The target is the GH127 C-terminal domain-containing protein of the non-reducing end beta-L-arabinofuranosidase-like group, from Paenibacillus, possibly one domain of it: MPVLRMKGHPYVRQIYGKVALQRGPFVYCLEEVDNGAGLYQLRLPIGSQFEVQPDDQLHAGLNVIHASGERWTAAEGWEEHLYRSDSRWIKESAPLKFIPYFTWANRGLGEMSVWIEETLSEDV

The starting design is a 65-residue minibinder: SYEIFDIIIFEFRDPDDPDAIGVLQMALKDDDGKSRAALFFFKDKNGKLYAKLYEDGEFTRFDLN

Backbone model:
């Protein structure tokens, strides 16, 4: 079964530019325990490949999805500014782990997101 | 015995019926507070609703009239 990058209807502004992963009947999500805090900073490059693997620690018989992603953080210079015209992003490699949505919140409190911003895989 | 923990409205696929579309998932916690099961709700090509329960690695289908 392929991993699908699902997009929402273009009128739904809250998820515009984002995708959710789906494989068979399962909708996937990101959880903080796997990916670190600040899930909103994570990006899924358009060209990233997916590795589907079992995760017996999470749920026996279910697969998770791994991908090479990025974390985008703001460069310096926001300490005294709410808005700027000249901001820059610091982009760092970040491995991503997606779990079946229904399995979230088994491992304590934390952030969860079904949707992730999609981006180009390289600076070109 | 399960309790509903969370609900998502989403479109997803039934691998056993490519003409059906999934419309809703319910995350279910068991008596130990573990998310071990889910209900998946689908609409077939004729607009009829059915559900699948996922537990213990298996799906069980229920027709919803």
């Amino acid at each position: 079964m392929p991993v699908l990058r699902m997009k929402g209807h273009p009128y739904v502004r809250q998820i515009y530019g984002k995708v959710a992963l789906q494989r068979g009947p399962f909708v996937y999500c990101l959880e903080e325990v796997d990916n670190g805090a600040g899930l909103y900073q994570l990006r899924l490059p358009i060209g990233s490949q997916f590795e589907v693997q079992p995760d017996d620690q999470l749920h026996a018989g279910l697969n998770v999805i791994h991908a090479s992603g990025e974390r985008w953080t703001a460069a310096e210079g926001w300490e005294e500014h709410l808005y700027r015209s000249d901001s820059r992003w610091i982009k760092e490699s970040a491995p991503l782990k997606f779990i079946p949505y229904f399995t979230w919140a088994n491992r304590g409190l934390g952030e969860m997101s079904v949707w992730i911003e999609e981006t180009l895989s390289e600076d070109v | 015995s399960y309790e509903i923990f969370d609900i998502i409205i989403f479109e997803f696929r039934d691998p056993d019926d490519p003409d059906a579309i999934g419309v809703l998932q319910m995350a279910l916690k068991d008596d130990d507070g573990k998310s071990r099961a889910a209900l998946f709700f689908f609409k077939d090509k004729n607009g009829k609703l059915y559900a699948k329960l996922y537990e213990d690695g298996e799906f069980t289908r229920f027709d919803l009239n």

On the target, the site includes a helical stretch, Tyr101 to Thr103, and the following loop, Trp104 to Asn106. Target Met6, Pro25, Phe26, Val27, Val114 and Trp115 add nonpolar surface, which the binder meets with strands and loops.

All structures and binding effects here are predictions, and none has been measured. Each mutant carries substitutions in the binder and is compared with the parent sequence, the best design so far.

## Mutant 1

What does p.Ala37Tyr do in the third strand?

Result: Predicted binding is about the same, and the parent sequence stays. Tyrosine, like alanine, only grazes target Phe102, so the ring apparently adds little.

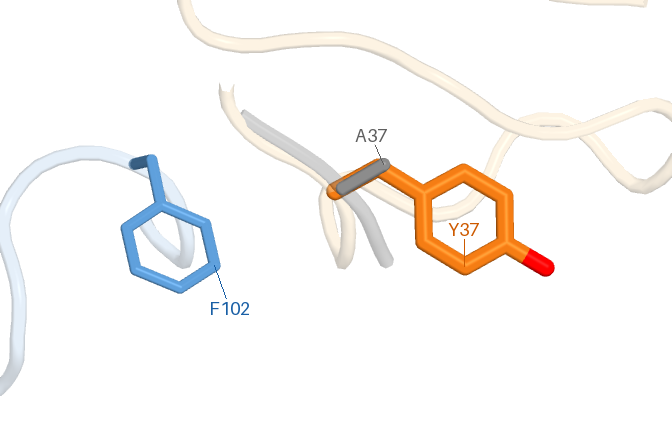
The p.Ala37Tyr substitution beside target Phe102, with the old side chain gray, the new one orange and target residues blue. Here and below, any dashes link polar atoms that lie close in one sampled model; only those that persist from model to model count as bonds in the text.

## Mutant 2

How does p.Asp6Leu + p.Glu11Pro fare?

Result: It is predicted to bind far worse. In the parent sequence, first-strand Asp6 hydrogen-bonds to target Tyr101 and Trp104, and the loop backbone at Glu11 to target Gln22. Leucine's side chain cannot hydrogen-bond and proline constrains the backbone, so either could be responsible, but the mutant cannot be reliably placed.

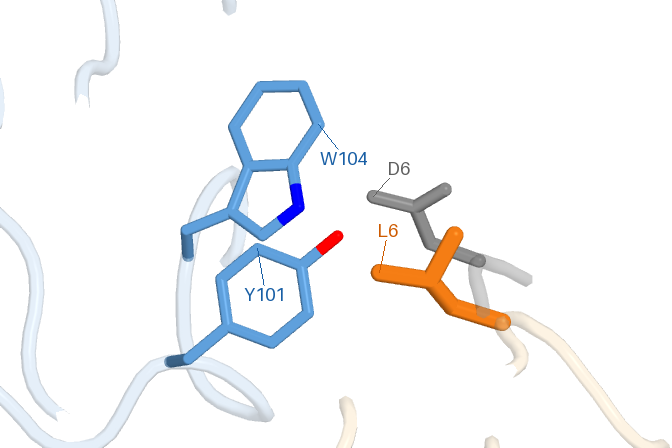
The p.Asp6Leu substitution with target Tyr101 and Trp104.

## Mutant 3

What follows from p.Phe12Ser + p.Lys34Tyr, both in loops?

Result: This is a far poorer predicted binder, with no dependable model of its complex. Binder Phe12 rests against target Gln22 and Pro25, whereas Lys34 only brushes target Asn106. Losing the phenyl ring is a plausible cause, though it is not tested alone.

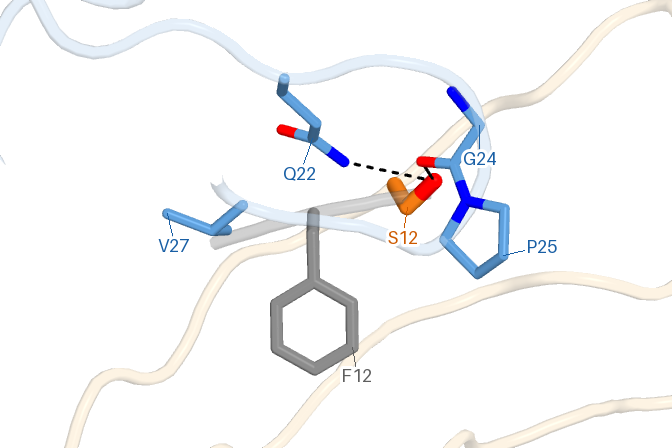
The p.Phe12Ser substitution with target Gln22, Gly24, Pro25 and Val27.

## Mutant 4

What about p.Phe10Gly + p.Ala38Pro, in the first and third strands?

Result: The mutant is predicted to bind worse, and its placement is uncertain. Binder Phe10 nestles among target Met6, Ala20, Val27 and Trp115, while binder Ala38 meets target Phe102. Glycine probably leaves a gap, and proline may distort its strand.

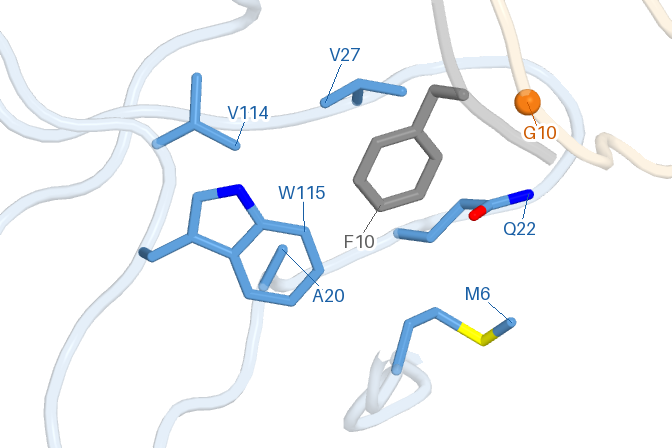
The p.Phe10Gly substitution with target Met6, Ala20, Val27 and Trp115.

## Mutant 5

Does p.Glu11Lys + p.Lys34Phe + p.Tyr54Phe help or hurt?

Result: Predicted binding is far worse. The loop substitutions alter charge near target Gln22 and Asn106, and fourth-strand Tyr54, which lies against target Phe26, Leu62 and Phe102, loses its hydroxyl. Without a trustworthy structure, the cause stays open.

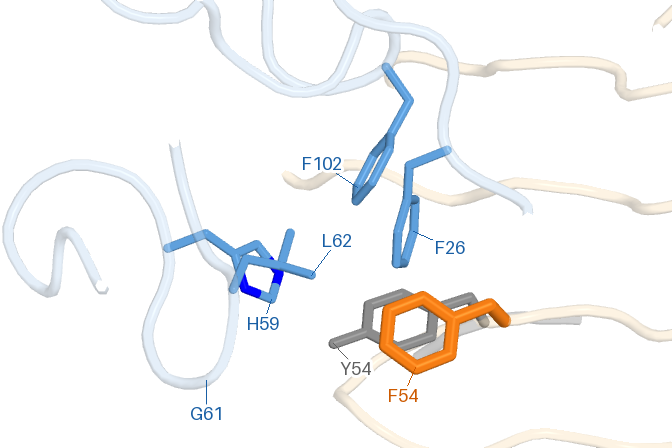
The p.Tyr54Phe substitution overlaid on the parent sequence's pose, with target Phe26, Leu62 and Phe102.

## Mutant 6

What happens with p.Gln25Arg in the second strand?

Result: It makes a far poorer predicted binder. Binder Gln25 hydrogen-bonds to the backbone of target Pro25. Longer, charged arginine may not fit there, although no reliable pose shows this.

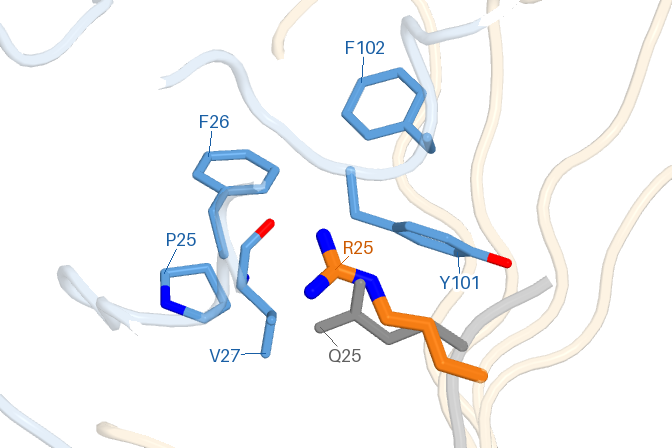
The p.Gln25Arg substitution with target Pro25, Phe26, Val27, Tyr101 and Phe102.

## Mutant 7

How does the third strand take p.Phe40Val + p.Phe42Asn?

Result: The design is predicted to bind worse, with its docking unresolved. Binder Phe40 covers target Pro25 and Phe26, which valine may not reach. Binder Phe42 has no consistent target contact but could support the fold.

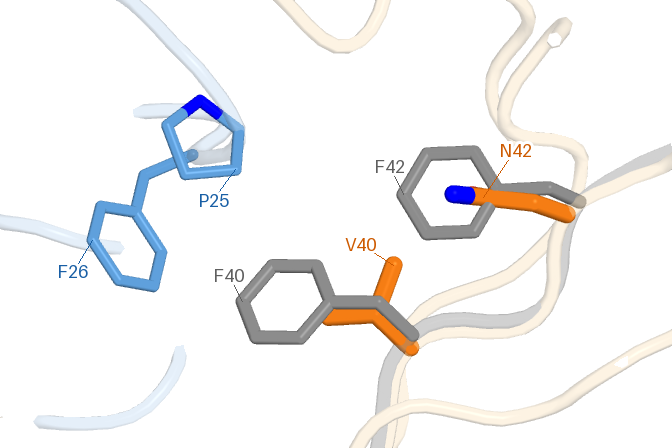
The p.Phe40Val + p.Phe42Asn substitutions with target Pro25 and Phe26.

## Mutant 8

What should we expect of p.Asp6Glu + p.Ala27Thr + p.Phe42His?

Result: It is a poorer predicted binder and has no clear pose. Glutamate keeps the charge, but its length may upset the hydrogen bonds to target Tyr101 and Trp104. Threonine may crowd target Phe102, against which second-strand Ala27 sits. The histidine's share is unknown.

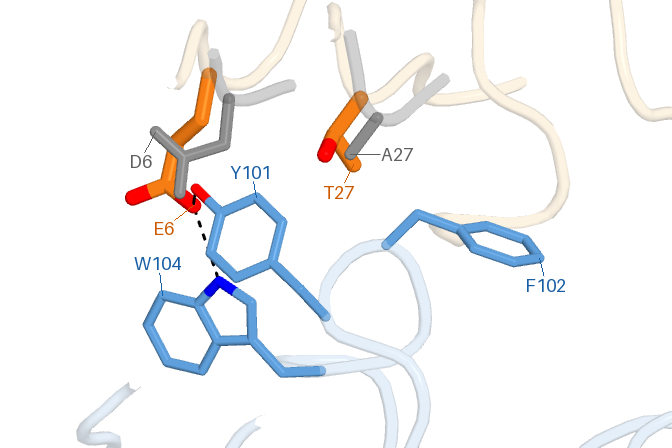
The p.Asp6Glu + p.Ala27Thr substitutions with target Tyr101, Phe102 and Trp104.

## Mutant 9

What if two side chains shrink, in p.Glu11Asp + p.Ala27Gly?

Result: Predicted binding is worse, and the new contacts are uncertain. Glycine removes the methyl group that meets target Phe102, while aspartate might shift the loop whose backbone bonds to target Gln22.

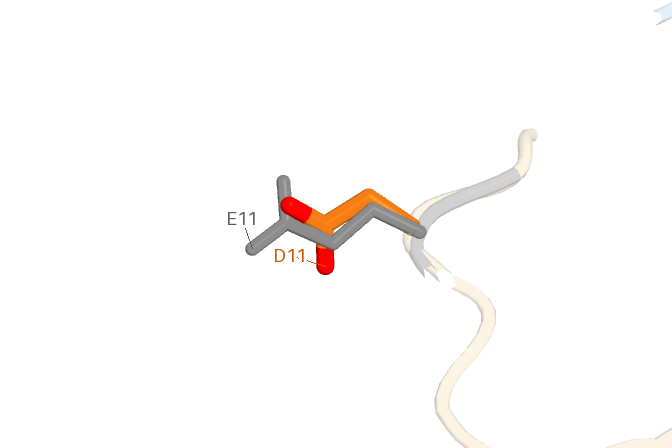
The p.Glu11Asp substitution, with no target residue near enough to draw.

## Mutant 10

Where does p.Phe10Gln + p.Phe40Trp lead?

Result: It gives a poorer predicted binder that cannot be placed with confidence. Polar glutamine probably suits the patch around target Val27 and Trp115 less well, and tryptophan may be too bulky beside target Pro25 and Phe26.

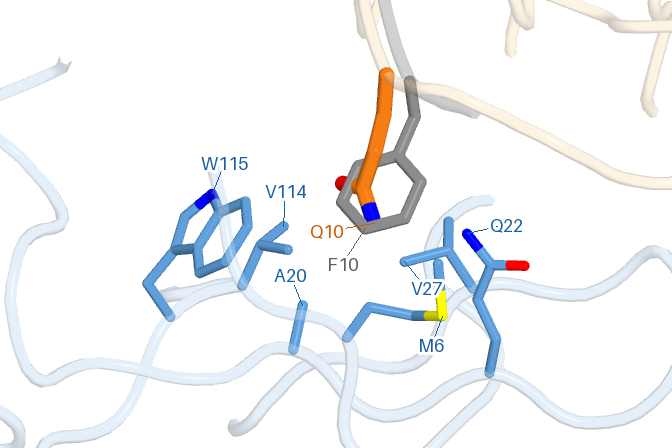
The p.Phe10Gln substitution with target Met6, Ala20, Val27 and Trp115.

## Mutant 11

What does p.Phe10Met do?

Result: The mutant is predicted to bind better and becomes the parent sequence. Methionine touches the same target residues as phenylalanine: Met6, Ala20, Val27 and Trp115. The contacts alone therefore do not explain the gain, though a flexible nonpolar chain may fit more comfortably than a rigid ring.

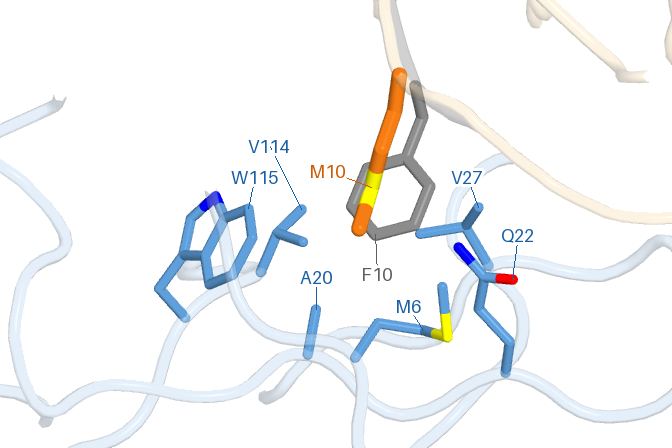
The p.Phe10Met substitution with target Met6, Ala20, Val27 and Trp115.

## Mutant 12

How do the loops respond to p.Arg13Lys + p.Lys34Ile?

Result: This is a better predicted binder, and both substitutions carry forward. Lysine, like arginine, skims target Gly24 and Pro25, while isoleucine lightly touches target His59 as well as Asn106. Binder Ser35 gains a hydrogen bond to target Asn106, which may outweigh the packing that binder Phe5 and Met10 lose with target Ala105 and Ala20, respectively.

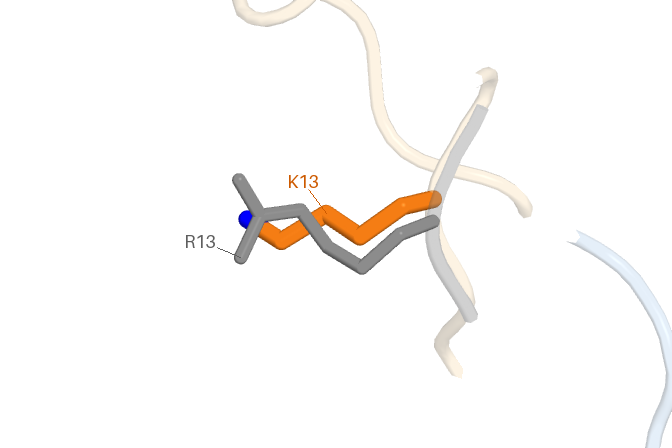
The p.Arg13Lys substitution, with no target residue within drawing range.

## Mutant 13

What comes of p.Asp6Pro + p.Pro15Arg + p.Arg36Ser?

Result: It is predicted to bind far worse, and no reliable complex emerges. Proline removes the carboxylate beside target Tyr101 and Trp104 and may disrupt the first strand. Binder Pro15 and Arg36 lean on target Pro25 and His59, respectively, so all three substitutions could contribute.

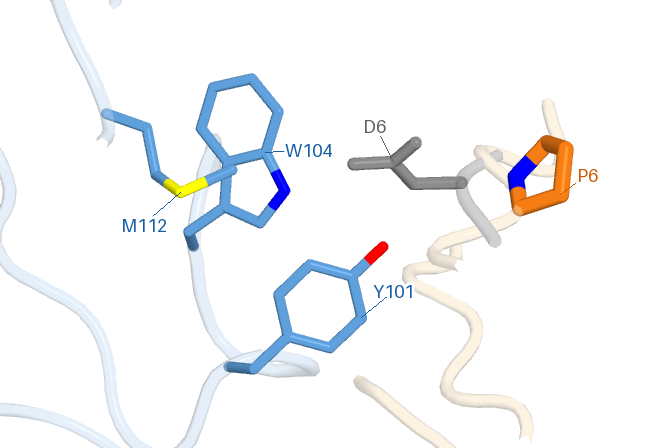
The p.Asp6Pro substitution overlaid on the parent sequence's pose, with target Tyr101, Trp104 and Met112.

## Mutant 14

Which way does p.Ile8Leu + p.Val23Leu + p.Ser35Ala go?

Result: Predicted binding is better, giving a new parent sequence. First-strand Leu8 still meets target Tyr101 and Val114, and adds contact with target Val27 and a backbone hydrogen bond to Tyr101. Binder position 23 stays off the interface. Binder Ala35 gives up serine's side-chain bonds to target Trp104 and Asn106 but keeps its backbone bond.

Elsewhere, binder Lys13 reaches target Leu4 and Met6, and Met10 regains target Ala20. Hydrogen bonds to target Gln22 and Pro25 disappear, as does packing against target His59. Broader nonpolar contact may compensate, though no single substitution can be credited.

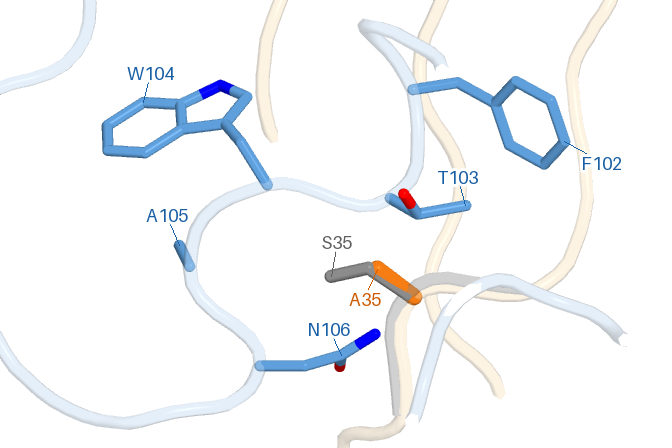
The p.Ser35Ala substitution with target Phe102 through Asn106.

## Mutant 15

What is the effect of p.Ile7Val + p.Leu8Asp + p.Phe40Met?

Result: The mutant is a far poorer predicted binder. Binder positions 7 and 8 keep their backbone bonds to target Tyr101, but aspartate loses target Val27 and Val114. Methionine loses target Phe26 and only grazes its neighbour Pro25. Less packing and a charge on nonpolar surface are likely costs.

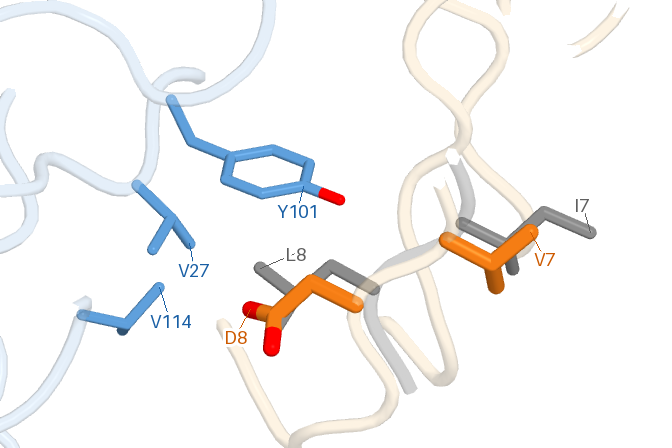
The p.Ile7Val + p.Leu8Asp substitutions with target Val27, Tyr101 and Val114.

## Mutant 16

How does p.Ala35Met + p.Phe40Tyr compare?

Result: It is predicted to bind better and becomes the parent sequence. Methionine trades alanine's contact with target Thr103 for target Ala105 and Asn106, keeping the backbone bond. Tyrosine only brushes target Pro25, Phe26 and Phe102, where phenylalanine rested against Phe26. Binder Phe5 regains target Ala105, while binder Gln25 loses target Val27. Fuller coverage of the target's loop may explain the gain, but neither substitution is isolated.

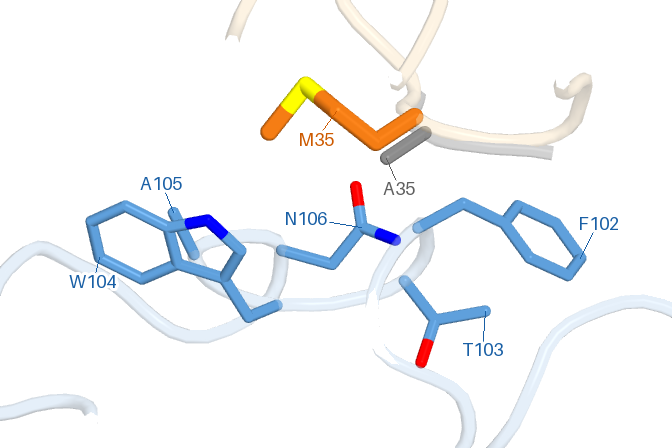
The p.Ala35Met substitution with target Phe102 through Asn106.

## Mutant 17

What does p.Met10Val + p.Glu11Ile + p.Met35Ile bring?

Result: Predicted binding is far worse. Valine keeps target Trp115 but loses target Met6 and Val27. Binder position 11 still grazes target Met6, and position 35 keeps its contacts. Valine's short reach is thus the likeliest cause, although the isoleucines may contribute.

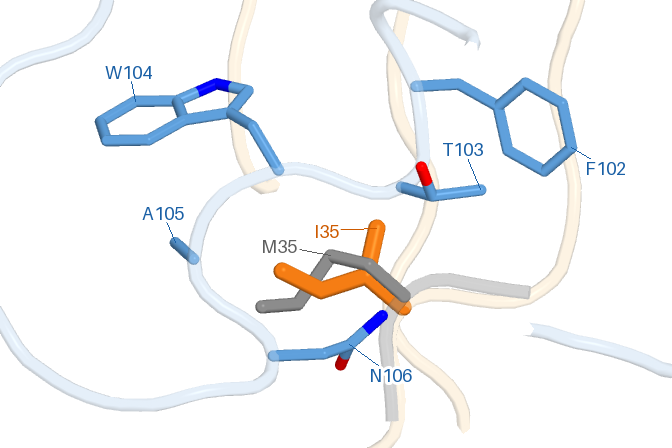
The p.Met35Ile substitution with target Phe102 through Asn106.

## What this target wants

The best design overall is mutant 16: SYEIFDILIMEFKDPDDPDAIGLLQMALKDDDGIMRAALYFFKDKNGKLYAKLYEDGEFTRFDLN

It carries p.Ile8Leu + p.Phe10Met + p.Arg13Lys + p.Val23Leu + p.Lys34Ile + p.Ser35Met + p.Phe40Tyr. It is a far better predicted binder than the start, with a confidently modelled interface.

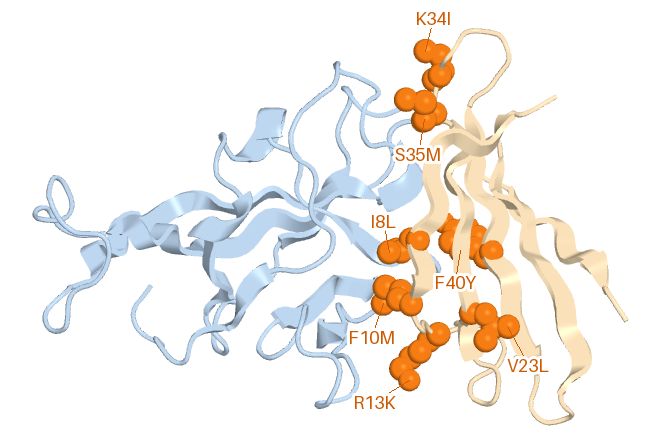
The final complex, with the target pale blue, the binder pale orange and side chains that differ from the start as orange spheres.

The predictions favor a first strand whose backbone bonds to target Tyr101, with binder Phe5 against target Trp104 and binder Asp6 hydrogen-bonding to both. They favor nonpolar side chains with enough reach: leucine at 8 and methionine at 10 over target Val27 and its surroundings, and methionine at 35 against target Ala105 and Asn106. Only the gain from Met10 is shown in isolation.

Small binder residues Ala27 and Ala38 accommodate target Phe102, while aromatic binder residues Tyr54 and Phe59 cover target Phe26. The predictions disfavor arginine at binder position 25. Less directly, through combined substitutions, they argue against charge at 8, short or polar side chains at 10, prolines in contacting strands, and replacing Asp6 or Phe12.